# Fitting a minibinder to an integron gene cassette protein

The target, an integron gene cassette protein, presents a chemically mixed site. Aromatic and aliphatic side chains lie among polar ones, and a cluster of glutamates sits to one side. An 80-residue minibinder has to cover the nonpolar surface while leaving the polar groups with partners or with access to water.

Target sequence: MDSRAFTKLIEFLEKVLAIKGSIAHGSEESENWWVKFTIDTTHHLAWHTVQELGHVLNYLSLEERLPTSFYPVSPPPYMNGGPNDFLSWVIECENTEFRPGTCAEWLEGRLPRPVNDTSMWEID

Starting binder: QPLSELSPEERREYLERAIEATRRIVEGFGPEPDGVEAKRALEELVRIARERGASDEERFLALIRVHKAIQVYRRRKRRQ

All structures here are computed, and each effect on binding is judged from the modelled interface, without measurement. Each round edits the best design so far, called the template. Edited positions always belong to the binder.

## The amino-terminal loop and helix 3

Round 1 changes L to R at position 3 and E to Y at position 57. L3, in the opening loop, rests on target Q51 and H55, and its backbone hydrogen-bonds to target E52. E57, in helix 3, lies against target W47. The pair is predicted to be deleterious. No reliable pose emerges, so the cause is uncertain, though arginine may be a poor substitute for a compact nonpolar contact.

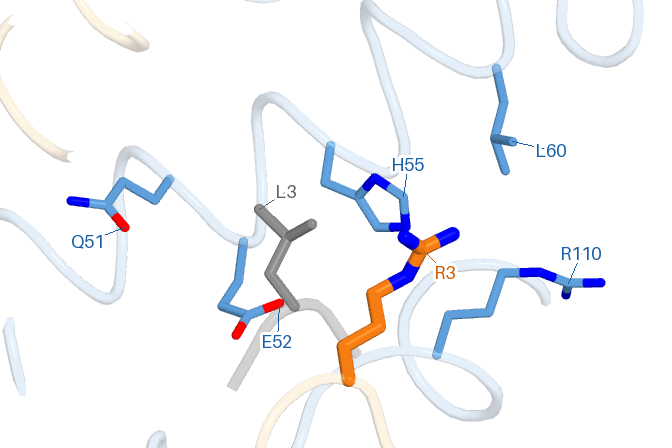
L to R at position 3, laid onto the template's pose near target Q51, E52 and H55, with the old side chain gray, the new one orange and target residues blue. Only one of the repeated predictions is pictured each time, with dashes for its possible hydrogen bonds; the text counts only contacts that most of the models share.

Round 2 makes two edits in helix 3, D to E at position 56 and H to W at position 67. D56 only grazes target Q51, whereas H67 hydrogen-bonds to target N58 and packs against N58, L62 and S69. The model finds binding about as likely as before, and the template stays. W67 covers target G54, N58, Y59 and L62, so broader packing may offset the lost hydrogen bond.

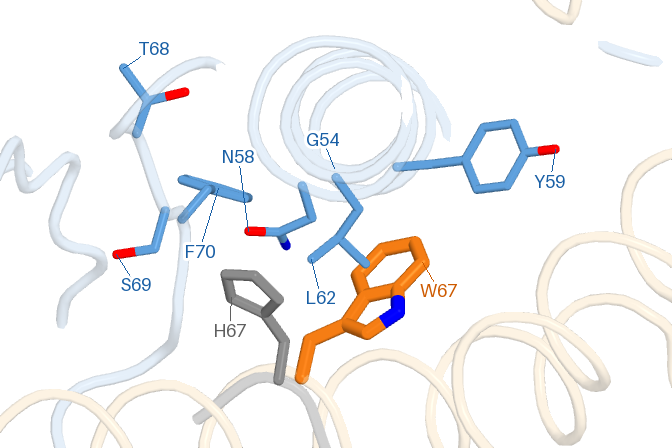
H to W at position 67, with target G54, N58, Y59, L62 and S69.

Round 3 combines E to F at position 57, beside target W47, with H to L at position 67, the hydrogen-bond partner of target N58. By the model, this variant is less likely to bind, and its placement is uncertain. Leucine offers neither a polar group nor a broad ring, but the phenylalanine could equally be responsible.

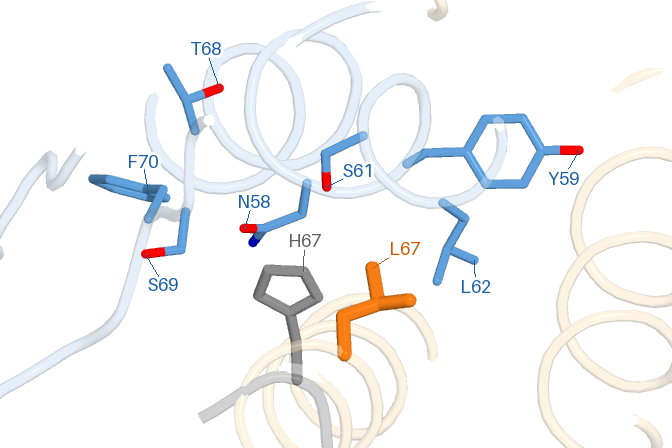
H to L at position 67, near target N58, L62 and S69.

Round 4 shortens two side chains, with E to A at position 57 and K to G at position 68. The originals lie on target W47 and Y71, respectively. The predicted effect is neutral, and neither edit is kept. A57 still reaches W47, while G68 scarcely meets Y71. The binder shifts, losing the contact of I64 with target W89 but bringing P2 onto target R110 and L111 and Y14 onto target Y59. These changes may cancel.

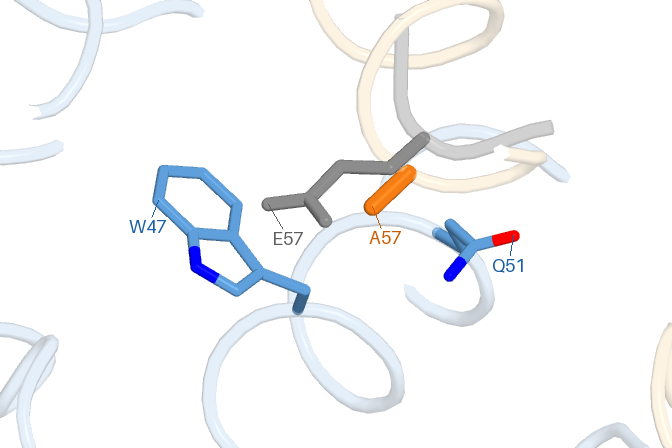
E to A at position 57, beside target W47 and Q51.

Round 5 changes Q to Y at position 1, Y to L at position 14, E to W at position 57 and K to N at position 68. Q1 brushes target H55 and Y14, in helix 1, packs on it, while E57 and K68 meet target W47 and Y71. Binding becomes less likely in the model, which gives no dependable pose. Every aromatic tried at position 57 has now accompanied a decline, suggesting limited room, although none is tested alone.

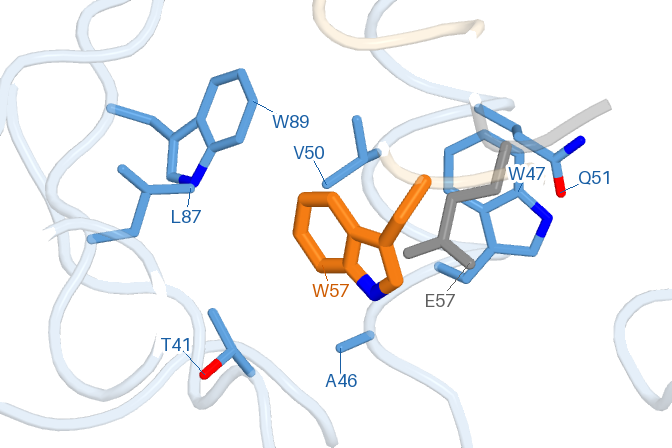
E to W at position 57, near target W47, V50, Q51 and W89.

## Contacts around target Q51

Round 6 brings P to S at position 2, F to L at position 60, L to I at position 63 and R to L at position 78. P2 sits on target P112 and F60 on target Q51. L63 has no steady partner, and R78 just reaches target E94. The set is predicted to be deleterious. The complex is too uncertain to inspect, but removing the proline and phenylalanine rings plausibly costs packing.

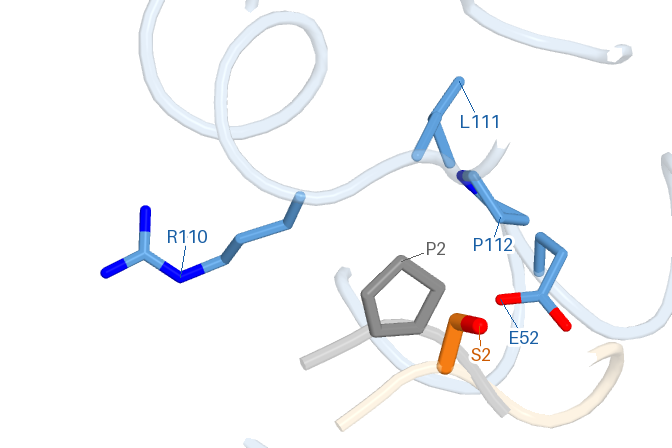
P to S at position 2, near target R110, L111 and P112.

Round 7 pairs L to A at position 3 with R to M at position 75. L3 covers target Q51 and H55, and R75, in helix 3, forms salt bridges with target E92 and E94. The model rates the variant less likely to bind and cannot place it with confidence. Alanine may be too short to replace the leucine's packing, though the effect of the lost charge cannot be separated from this.

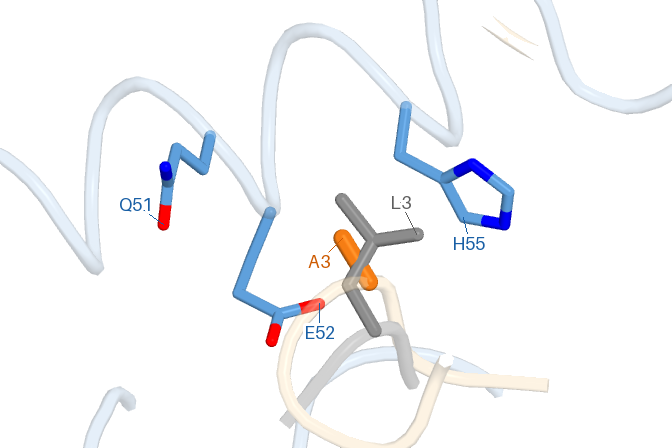
L to A at position 3, with target Q51, E52 and H55.

Round 8 changes E to M at position 57, F to R at position 60, I to Q at position 64 and R to K at position 79. In order, the old residues touch target W47, Q51, the aromatic pair Y71 and W89, and E31, the last through a salt bridge. The prediction is deleterious, with no settled pose. Polar groups at positions 60 and 64 would probably pay for shedding water without restoring the nonpolar fit.

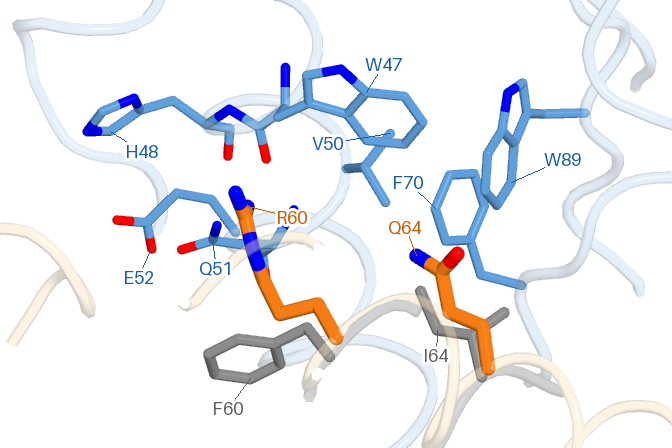
I to Q at position 64 and F to R at position 60, laid onto the template's pose near target W47, Q51 and W89.

Round 9 introduces L to E at position 3, E to M at position 57, F to K at position 60 and L to R at position 63. L3 and F60 both lie on target Q51, E57 meets target W47, and L63 makes no lasting contact. This design is less likely to bind, by the model, and has no trustworthy pose. Charges replace nonpolar side chains, and E3 might also be repelled by target E52.

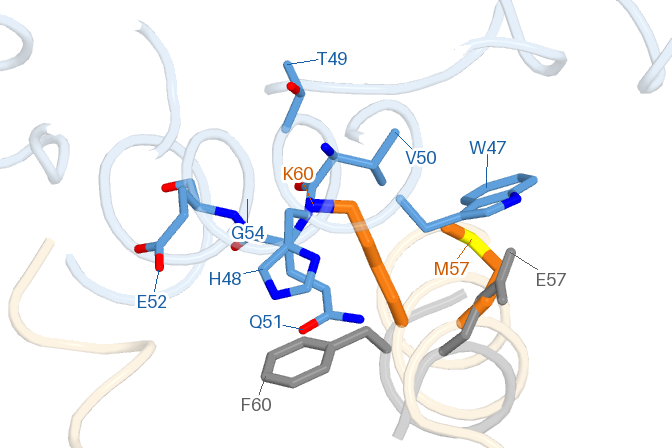
F to K at position 60 and E to M at position 57, laid onto the template's pose near target W47, Q51 and G54.

Round 10 tries E to D at position 57, against target W47, and L to Q at position 63, which has no regular target partner. Together they are predicted to be deleterious, leaving the pose unresolved. The contacts do not explain this. Aspartate is a poor helix former, and L63 may support the binder's own fold.

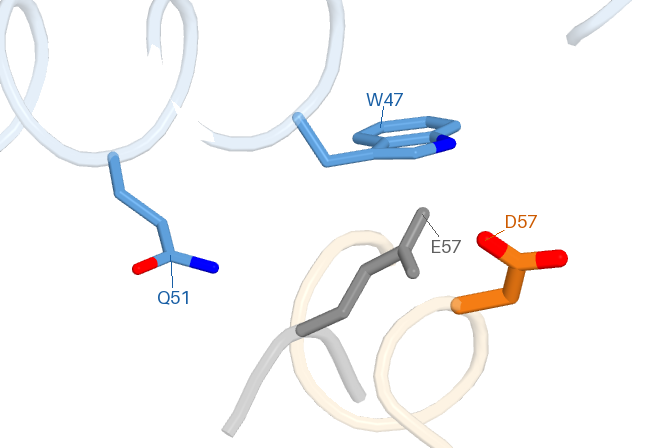
E to D at position 57, laid onto the template's pose beside target W47 and Q51.

## Helix 1 and the glutamate cluster

Round 11 changes T to Y at position 22, I to E at position 25, E to Q at position 57 and Q to H at position 71. In helix 1, T22 skims target L62 and I25 packs on it. E57 lies on target W47, and Q71 on target S69. The variant is far more likely to bind, by the model, and becomes the template with all four edits.

In a shifted pose, Y22 and E25 both pack on target L62, and Q57 keeps the W47 contact without a charge. H71 hydrogen-bonds to target S69 and E92 and packs against target S69, Y71 and E94. Binder Y14 also gains target Y59, while H67 leaves L62. Better coverage of L62 and a ring able to hydrogen-bond are both plausible contributors, but no single edit can take the credit.

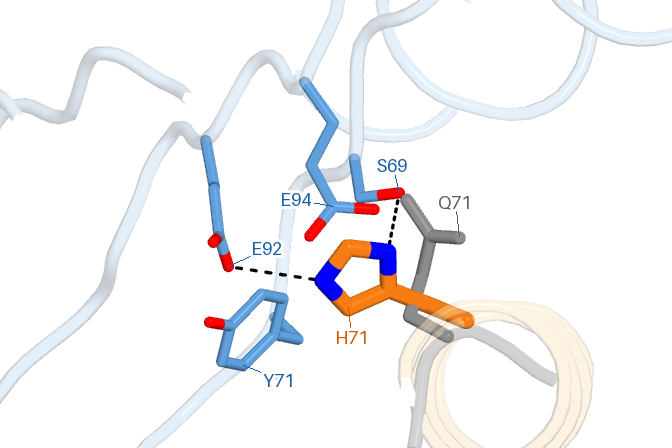
Q to H at position 71, among target S69, Y71, E92 and E94.

Round 12 makes the edits D to N at position 56, R to L at position 75, R to T at position 78 and R to Q at position 79. D56 and R78 barely reach target Q51 and E94, respectively. R75 forms a salt bridge with target E92, and R79 with target E28 and E94. The predicted effect is strongly deleterious, and no credible pose remains. Stripping so much positive charge from the helix end may weaken its attraction to the glutamates.

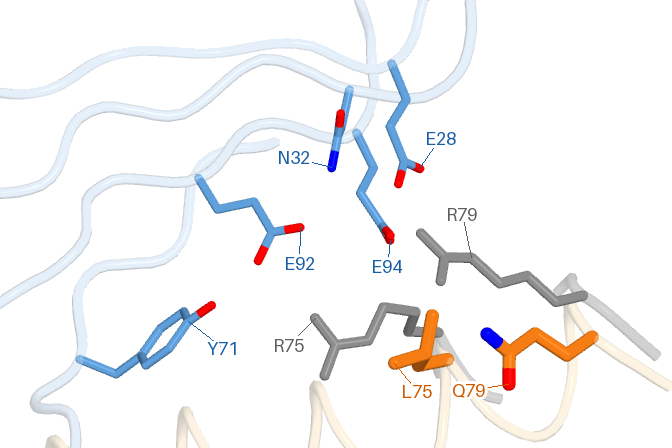
R to L at position 75 and R to Q at position 79, laid onto the template's pose near target E28, E92 and E94.

Round 13 changes Q to H at position 1, E to R at position 5, A to I at position 18 and H to W at position 71. The Q1 backbone hydrogen-bonds to target H55, E5 has no steady contact, A18 touches target Y59, and H71 hydrogen-bonds to target S69 and E92. The model makes binding less likely. Positions 1 and 18 keep their partners. W71 spreads onto target P67, T68 and C93 and retains the bond to E92, but loses the one to S69. A larger ring may fit this polar surface less well, though the other edits could contribute.

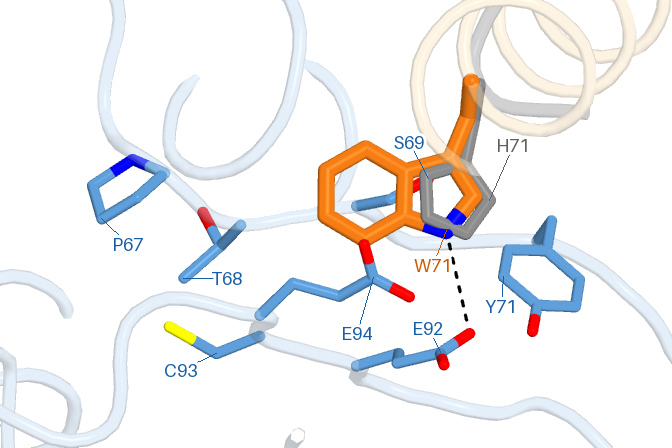
H to W at position 71, with target P67, T68, S69, E92 and E94.

## Along the target's strands

Round 14 combines R to E at position 24 with K to Y at position 68. R24 has no stable target contact, while K68 lies along target Y71 and hydrogen-bonds to the backbone of target P72. The pair is predicted to be strongly deleterious. Y68 still packs on Y71, but the hydrogen bond goes, as do the contacts of R75 and R79 with target E94 and of L3 with target E52. Since glycine at position 68 was tolerated in round 4, tyrosine's bulk or the added negative charge seems a likelier cause than the missing lysine alone.

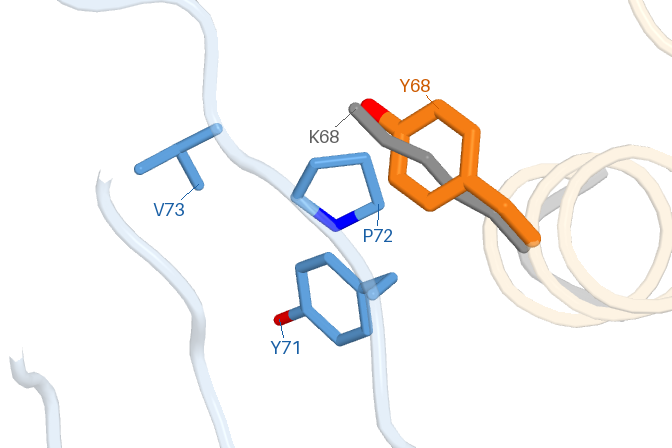
K to Y at position 68, beside target Y71, P72 and V73.

Round 15 changes D to K at position 56 and R to A at position 75. D56 hardly touches target Q51, and R75 forms a salt bridge with target E92 and packs on E94. The edits are predicted to be beneficial, and both enter the template. K56 remains peripheral, and A75 touches E94 without the bridge to E92. Binder F60 gains target G54, I64 gains target Y71, and H67 hydrogen-bonds to the target T68 backbone, while the bonds from H67 to target S69 and from K68 to target P72 disappear. The helix may seat better, or the added positive charge may suit the acidic target. Either way, R75 is dispensable in this setting.

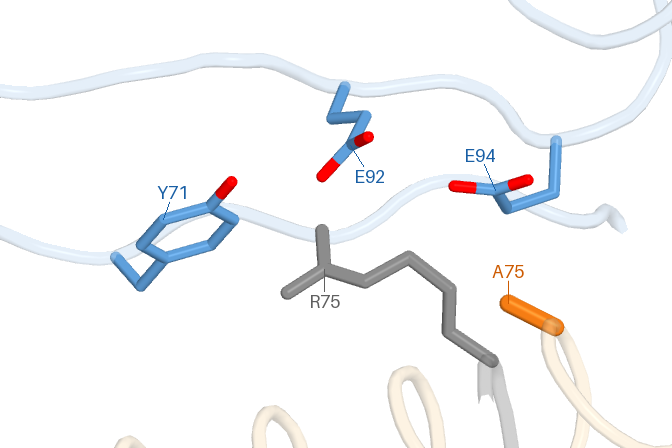
R to A at position 75, near target Y71, E92 and E94.

Round 16 makes the edits L to A at position 3, S to N at position 4, I to M at position 64 and H to L at position 71. L3 packs on target Q51 and H55, and S4 hydrogen-bonds to target E52. I64 rests on target Y71 and W89, and H71 on target T68, S69 and E94. By the model, the variant is much less likely to bind, and it has no well-defined pose. Disturbing the loop and helix 3 together probably removes too much support.

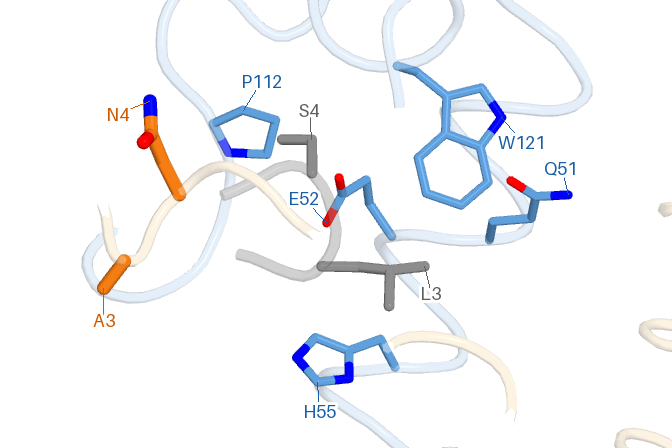
S to N at position 4 and L to A at position 3, laid onto the template's pose near target Q51, E52 and H55.

## The interface as a whole

The best design comes from round 15 and carries Y22, E25, K56, Q57, H71 and A75. Its modelled interface is confident, and it is predicted to be far more likely to bind than the starting design.

Final binder: QPLSELSPEERREYLERAIEAYRREVEGFGPEPDGVEAKRALEELVRIARERGASKQERFLALIRVHKAIHVYRARKRRQ

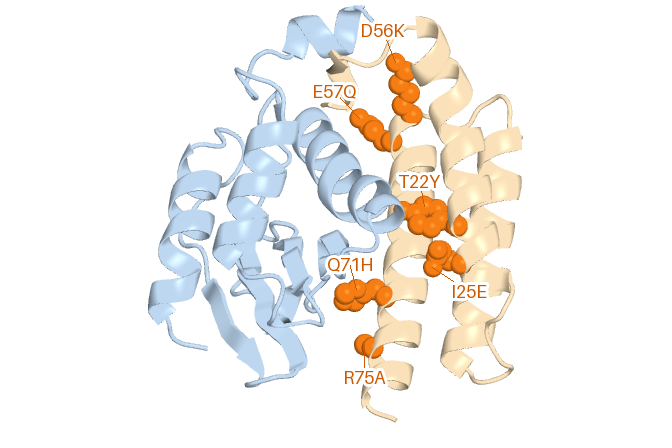
The final complex, with the target pale blue, the binder pale orange and side chains that differ from the start as orange spheres.

Because edits always come in groups, the preferences at individual positions are inferences. In the binder's opening loop, the predictions favor P2 against target R110 to P112, leucine at position 3 over target Q51 and H55, and S4 hydrogen-bonded to target E52. In helix 1, they favor Y14 on target H55 and Y59, Y22 on target L62, and E25 paired with target R65.

Along helix 3, the predictions favor nonpolar F60 and I64, the first on target Q51 and G54 and the second on target Y71 and W89. Position 57 does well with glutamine beside target W47 and tolerates alanine. Histidine suits position 67 at target N58, where tryptophan is also tolerated, and position 71 at target S69. Position 75 can be small.

The modelled results argue against aromatics at position 57, shrinking or charging L3, polar replacements for F60 or I64, tyrosine at position 68 together with glutamate at position 24, and removing the arginines at positions 75, 78 and 79 all at once.